The target is a GATA-type domain-containing protein from a Chloroflexota bacterium.

Target sequence: MAFDRPSHVCPVCGYPDLRQPPWRGDSGSFEICSSCGTHFGYEDAAGGDVLARPARYLVLREKWKAAGYPWFSPSRRPPSGWDPIRQLRRITERNRSDED

Starting nanobody, numbered sequentially rather than by an antibody scheme: EVQLAESGGGLVEPGGSLRLSCAASGRTFSDLSMGWGRQAPGKQRELVATIYYNGRINYVDSVKGRFTISRDNAKNTVYLQMNSLKPEDTAVYYCNAAYHDDDGRASNSWGQGTQVTVSS

The two are predicted to dock like this:
Amino acid sequence: MAFDRPSHVCPVCGYPDLRQPPWRGDSGSFEICSSCGTHFGYEDAAGGDVLARPARYLVLREKWKAAGYPWFSPSRRPPSGWDPIRQLRRITERNRSDED
Amino acid sequence: EVQLAESGGGLVEPGGSLRLSCAASGRTFSDLSMGWGRQAPGKQRELVATIYYNGRINYVDSVKGRFTISRDNAKNTVYLQMNSLKPEDTAVYYCNAAYHDDDGRASNSWGQGTQVTVSS
Repeated sequence: MAFDRPSHVCPVCGYPDLRQPPWRGDSGSFEICSSCGTHFGYEDAAGGDVLARPARYLVLREKWKAAGYPWFSPSRRPPSGWDPIRQLRRITERNRSDED
Repeated sequence: EVQLAESGGGLVEPGGSLRLSCAASGRTFSDLSMGWGRQAPGKQRELVATIYYNGRINYVDSVKGRFTISRDNAKNTVYLQMNSLKPEDTAVYYCNAAYHDDDGRASNSWGQGTQVTVSS
């Protein structure tokens, strides 16, 4: 399992190794991203408004950027060579592929 | 693995107060982000209050000003003081610990729950 484990990308900051997707339908994961500290199912719930969820991620992203891209987890060190701007670019460049 | 033991639920009249407690073990408590979720019949579980490992506190709007979360790192315990209780606060309340496991991924532990009933 260690060599073939599923992982999911944080929609706020681009961190690539979430254990679960942030949401399965209306059920949030309640996990906290190691990188940006977003608490899925809670800070991104938007009062149950699924259509507002992407706008909520942008708000959370701007808050993380304004705080200087802090690494959240107290017990896990950032990956070697961690660059939060490069990390974030993974999800903004992916969105640019055919649609930019 | 984190083990959670919550207590303090009960039956109370509207406007009353309860204090929930949750003792945690199995990991360094000061690394845990602690919280309280609740689940009413036929509804999904929602987190209502969280105190993160770095001391940041967050509440949902429906409990702000009425509920207070706090932690005592020396006792490995998180508390929820619930004041001005309303019938819509009736639910099973679950202690929650959020942390990063030995694989470095986000994980959650939940307690078995304590019933809070607010009835007029």

All structures and effects on binding described here come from computer prediction, not from laboratory measurement.

Problem: Does changing N to K at binder position 58, in CDR2, improve the fit with the target?

Solution: Yes, predicted binding improves, and this mutant becomes the best design so far. K58 keeps the backbone hydrogen bond and packing that N58 has with target Y42, and also lies against target E43. The reach of the longer, flexible side chain probably helps, although no salt bridge appears.

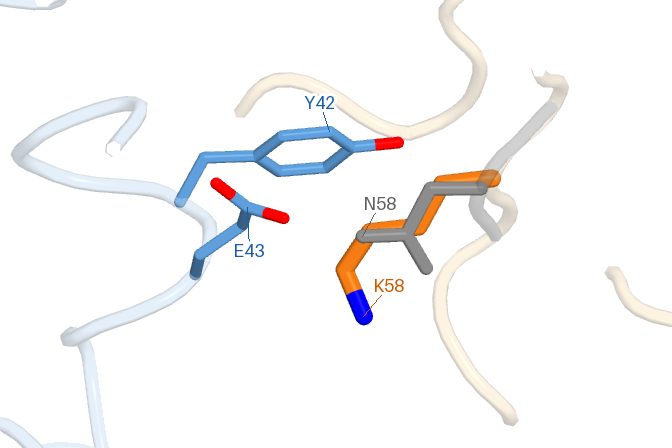
N to K at position 58 beside target Y42 and E43, with the old side chain gray, the new one orange and target residues blue. In every panel, a dashed line is a polar contact in that particular model; the text counts only contacts that most of the models share.

Problem: What is the verdict on Y to K at position 53, in CDR2, together with A to W at position 106, in CDR3?

Solution: Strongly detrimental in the prediction, so both are dropped. Binder Y53 lies against target F72 and P74 and hydrogen-bonds to the F72 backbone, while binder A106 touches target E31 and bonds through its backbone to R19. The mutant cannot be placed reliably on the target. Losing an aromatic ring, adding a very large one, or both could be responsible.

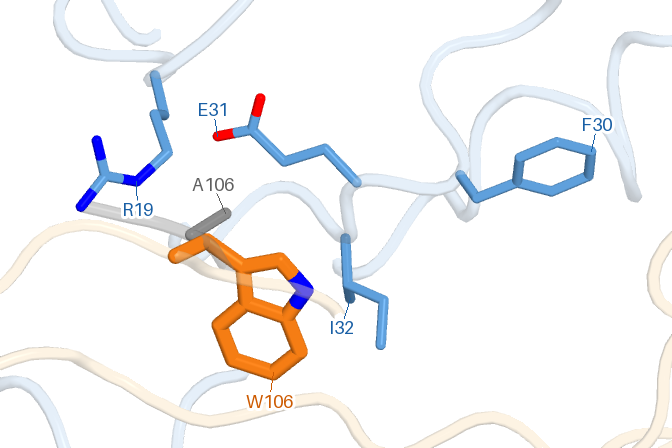
A to W at position 106, with target R19, F30, E31 and I32.

Problem: If I introduce T to I at position 50 and R to Y at position 56, both in CDR2, does binding go down?

Solution: Yes, it is predicted to drop sharply, and neither change is kept. Binder T50 hydrogen-bonds to target Y42 through both backbone and side chain, and binder R56 forms a salt bridge with target E43. In the mutant the nanobody shifts, leaving I50 only grazing target F72 and Y56 against target A67 and P70. Those polar links may hold the original position, but their roles cannot be separated here.

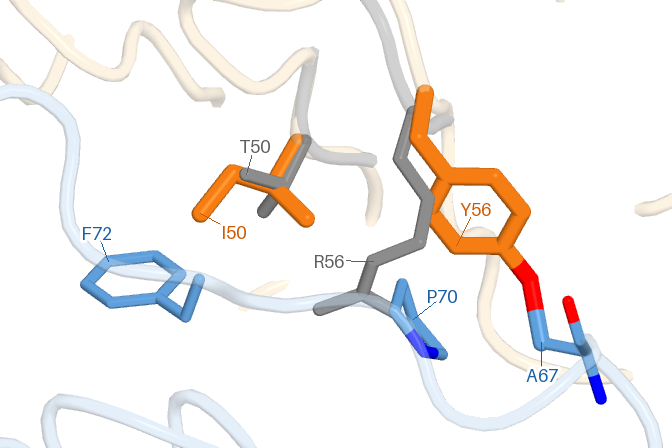
T to I at position 50 and R to Y at position 56, with the old binder overlaid on the new pose near target A67, P70 and F72.

Problem: Does N to Q at position 108, in CDR3, make a better match to the target?

Solution: No, modelled binding worsens, and N108 stays. It rests on target F30 and hydrogen-bonds to that residue's backbone, whereas Q108 bonds to the backbone of target S29. An extra methylene group seems to carry the amide past its better partner.

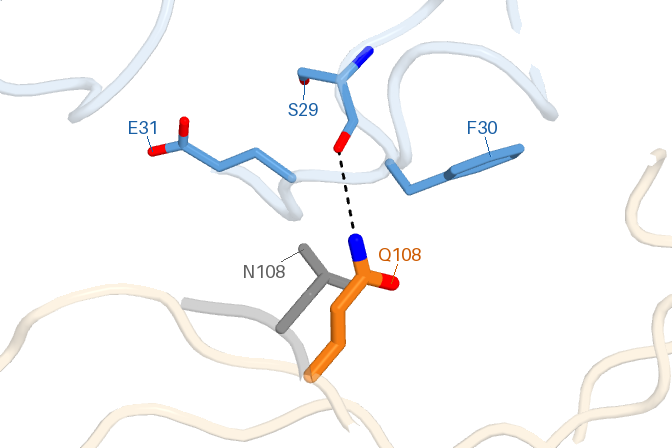
N to Q at position 108, with target S29, F30 and E31.

Problem: How does K to L at position 58 fare?

Solution: It is predicted to be neutral, so K58 remains. Leucine makes the same backbone hydrogen bond to target Y42 and the same packing against Y42 and E43. This suggests that lysine contributes more through its hydrocarbon stem than through its charge.

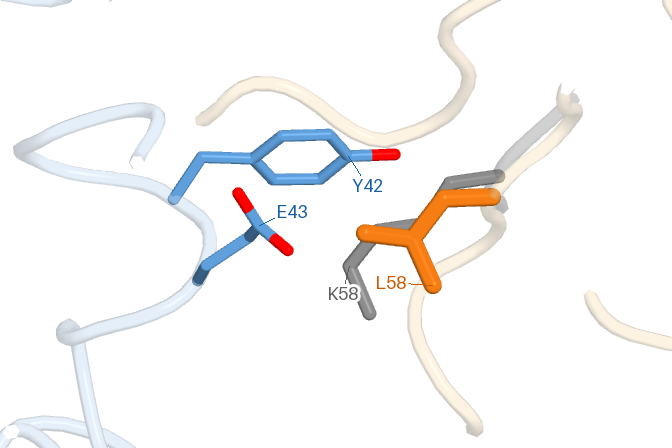
K to L at position 58, with target Y42 and E43.

Problem: If I change K to F at position 58, does binding weaken?

Solution: Yes, predicted binding falls, and K58 is retained. F58 still touches target Y42 and E43 but lacks the backbone hydrogen bond to Y42. Elsewhere, binder L47, H100 and D101 lose their links to target H39, S73 and R19, respectively. A broad, rigid ring may disturb how the rest of the binder sits.

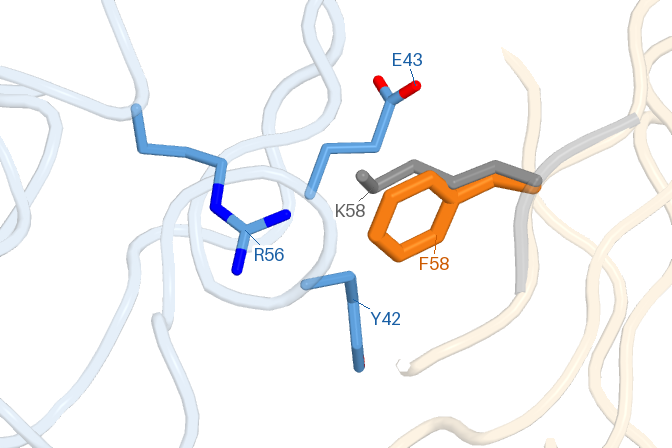
K to F at position 58, with the old binder overlaid on the new pose beside target Y42, E43 and R56.

Problem: Does D to Q at position 101, in CDR3, improve complementarity?

Solution: No, computed binding is about the same, and D101 stays. Its salt bridge with target R19 gives way to a glutamine that merely brushes target R19 and R76. The bridge apparently adds little, as is common for charge pairs exposed to water.

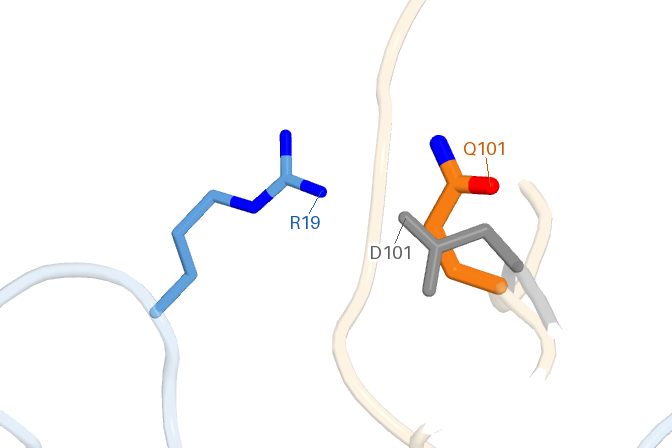
D to Q at position 101, with target R19.

Problem: What is the verdict on T to I at position 50 combined with N to I at position 108?

Solution: The predicted effect is severely detrimental, and the pair is discarded. Binder T50 and N108 hydrogen-bond to target Y42 and the backbone of target F30, respectively, and an isoleucine side chain can do neither job. No dependable binding arrangement emerges, so the harm cannot be traced to one change.

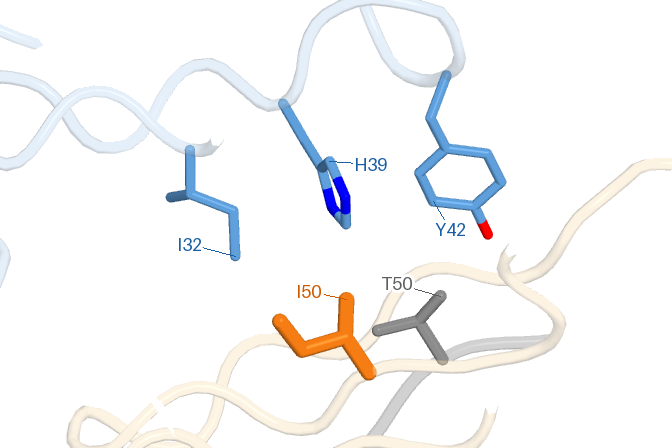
T to I at position 50, with target I32, H39 and Y42.

Problem: If I introduce K to R at position 58 and A to Y at position 106, does binding go down?

Solution: No, it is predicted to go up, and this becomes the best design so far. R58 still lies on target Y42, without the backbone hydrogen bond, and takes over the salt bridge to target E43 from binder R56. Y106 keeps its backbone bond to target R19 and trades alanine's contact with E31 for packing against I32, S34 and F72. Binder A49 also gains a backbone bond to target Y42. The ring plausibly covers a largely nonpolar patch, though this mutant alone cannot divide the credit.

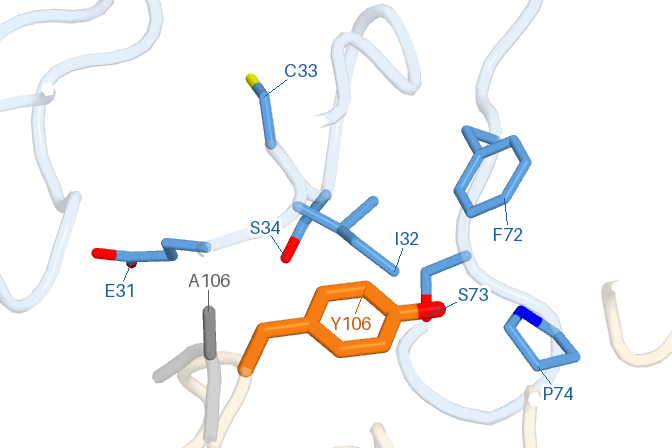
A to Y at position 106, with target residues including E31, I32, S34 and F72.

Problem: With R58 and Y106 in place, does N to Q at position 108 improve the fit?

Solution: No, predicted binding worsens, and N108 is kept. Q108 again swaps the hydrogen bond to the backbone of target F30 for one to S29, and binder R105 loses a backbone bond to target R19. This time glutamine does lie against F30, so the placement of the hydrogen bond probably matters more than the packing.

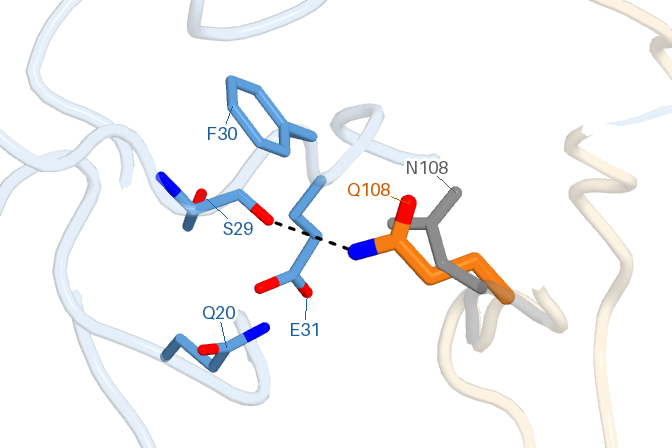
N to Q at position 108, with target Q20, S29, F30 and E31.

Problem: What is the verdict on D to L at position 31 plus S to N at position 33, both in CDR1?

Solution: Beneficial in the prediction, and both are carried forward in the best design so far. Binder D31 and S33 hardly reach target P74 and I32, whereas L31 settles against P74 and N33 against I32. Binder H100 gains contact with target S75, while binder Q44 leaves target D26. Leucine suits a nonpolar proline ring and asparagine reaches farther than serine, so either or both may explain the gain.

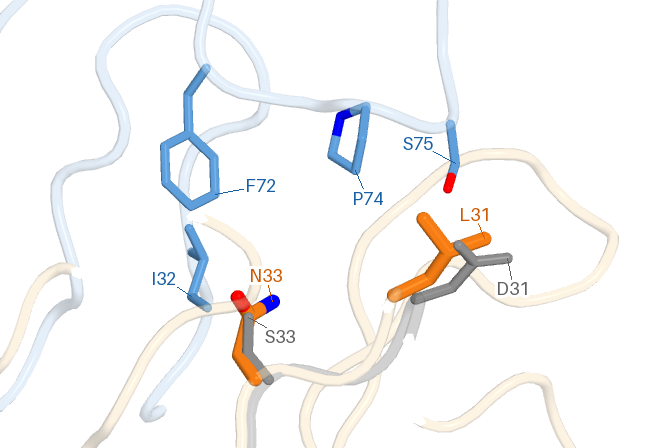
D to L at position 31 and S to N at position 33, with target I32, F72, P74 and S75.

Problem: If I change Y to P at position 106, does binding decline?

Solution: Yes, modelled binding drops, so Y106 stays. Proline preserves the backbone hydrogen bond to target R19 and touches target L18, E31 and I32, but no longer reaches S34 or F72. Binder H100 moves its packing onto those residues and away from target S75 and R76. The smaller ring seems unable to cover the patch as tyrosine does.

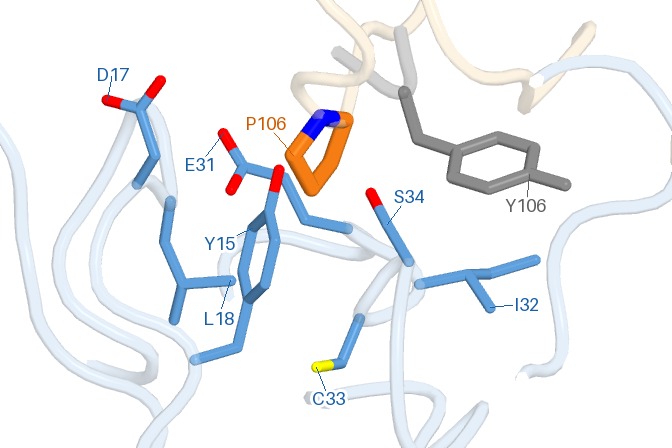
Y to P at position 106, with target residues including L18, E31, I32 and S34.

Problem: Do T to N at position 50 and Y to T at position 59, both in CDR2, improve the interface?

Solution: No, predicted binding is far worse, and neither is adopted. T59 gains a backbone hydrogen bond to target Y42, which binder Y59 only skims. However, N50 merely rests on Y42, lacking threonine's hydrogen bonds to it and its contact with target H39, and binder A49 loses its bond to Y42 too. Disruption of this network is a likely cause, though either change could contribute.

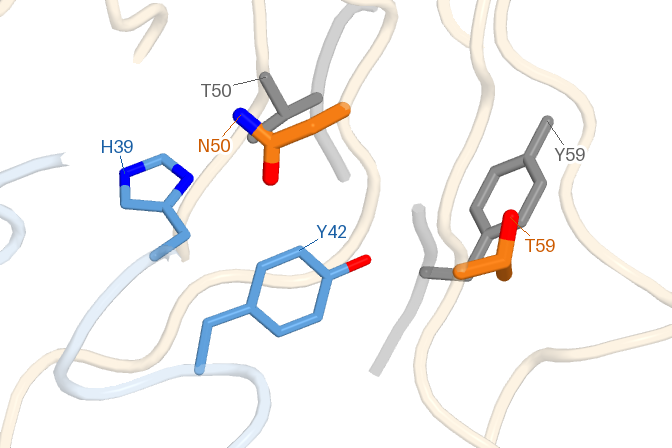
T to N at position 50 and Y to T at position 59, with target H39 and Y42.

Problem: How should N to W at position 54, in CDR2, with S to D at position 107, in CDR3, be judged?

Solution: As detrimental to predicted binding, so both are set aside. The original residues scarcely touch the target, while W54 lies on target F72 and P74 and D107 forms a salt bridge with target R19. Yet binder L31 and N33 lose their packing on target P74 and I32, and binder Y53 loses its hydrogen bond to the backbone of target F72. The new contacts appear to displace more useful ones.

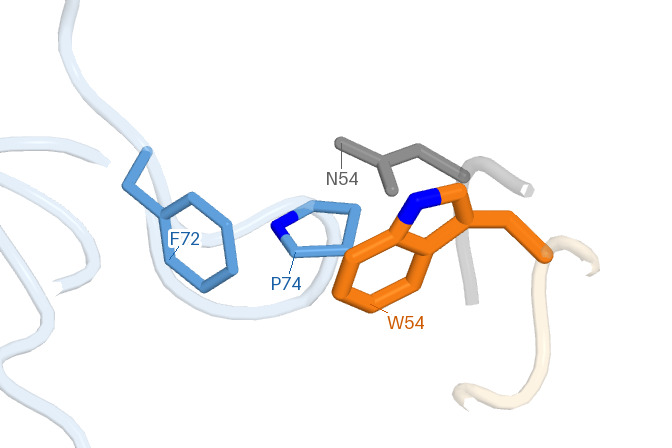
N to W at position 54, with target F72 and P74.

Problem: If I introduce T to N at position 50 and R to Y at position 58, does binding go down?

Solution: Yes, the prediction falls steeply, and both changes are rejected. N50 hydrogen-bonds to target H39 instead of Y42. Y58 bonds to the Y42 backbone and touches target E43, but the salt bridge returns to binder R56, and binder L47 pulls away from target H39 and G41. Every mutant lacking T50 fares much worse, which suggests that threonine matters, although it is never changed alone.

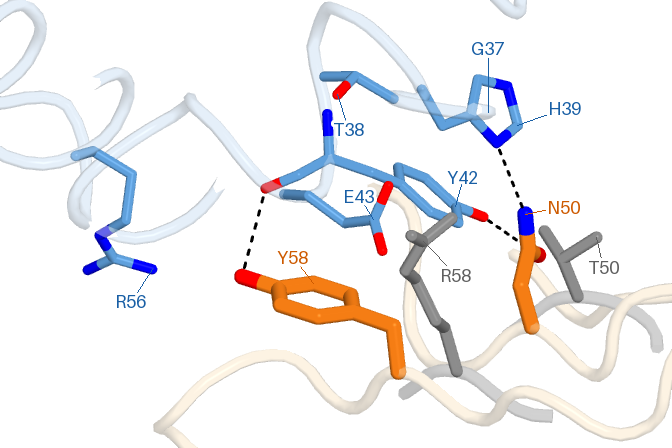
T to N at position 50 and R to Y at position 58, with target residues including G37, H39, Y42 and E43.

Problem: Does L to Y at position 31 improve complementarity with the target?

Solution: No, computed binding worsens, and L31 remains. Both side chains lie against target P74. Binder H100 loses contact with target S75, but binder D103 and N108 gain contacts with target R5 and F30, so the contacts do not clearly explain the decline.

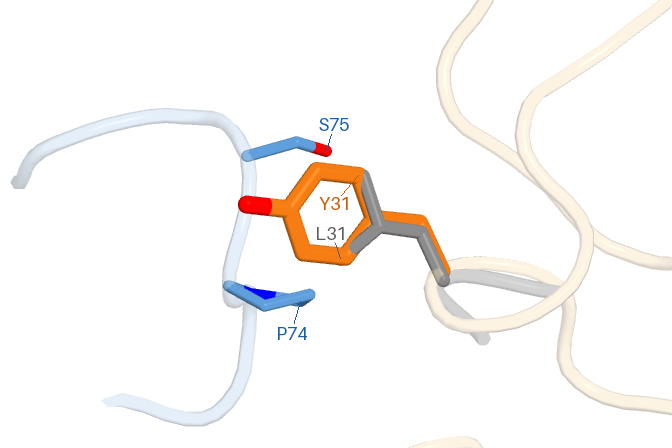
L to Y at position 31, with target P74 and S75.

Problem: What is the verdict on Y to A at position 106?

Solution: Strongly detrimental to predicted binding, so Y106 is kept. Alanine touches only target E31, giving up the packing on I32, S34 and F72 and the backbone hydrogen bond to R19. Binder L47, A49 and T50 also lose contacts with target G41, Y42 and H39, respectively. Because this change is made alone, it supports a major role for tyrosine in the earlier gain alongside R58.

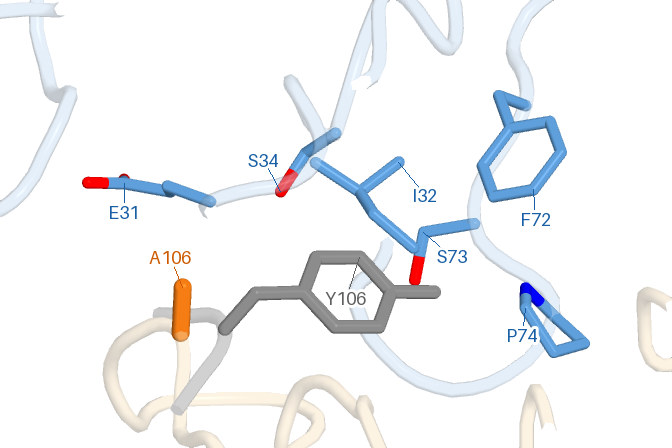
Y to A at position 106, with target residues including E31, I32, S34 and F72.

The best design overall carries D to L at position 31, S to N at position 33, N to R at position 58 and A to Y at position 106. It is predicted to bind far better than the starting nanobody, and its modelled interface is a confident one.

Final sequence: EVQLAESGGGLVEPGGSLRLSCAASGRTFSLLNMGWGRQAPGKQRELVATIYYNGRIRYVDSVKGRFTISRDNAKNTVYLQMNSLKPEDTAVYYCNAAYHDDDGRYSNSWGQGTQVTVSS

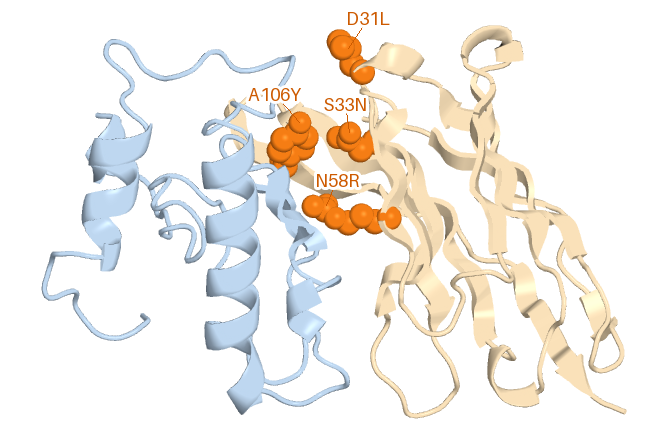
The final complex, with the target pale blue, the binder pale orange and side chains that differ from the start as orange spheres.

For this target, the predictions favor tyrosine at binder position 106, spanning target I32, S34 and F72, where proline and alanine fall short. Around target H39, Y42 and E43, they favor a small, hydrogen-bonding threonine at binder position 50 and a flexible side chain at 58. Arginine supplies a salt bridge there, though lysine and leucine perform alike when compared directly. At binder position 108, they favor asparagine, whose short amide meets the backbone of target F30. Leucine at 31 and asparagine at 33 are favored as a pair, covering target P74 and I32.

Binder L47, Y52, Y53, H100, R105 and W110 also carry the modelled interface, but none is tested alone, and the charge at binder position 101 looks dispensable. The predictions argue against replacing T50, lengthening N108 to glutamine, placing aromatic rings at binder positions 31 or 58, and adding contacts that push established ones aside.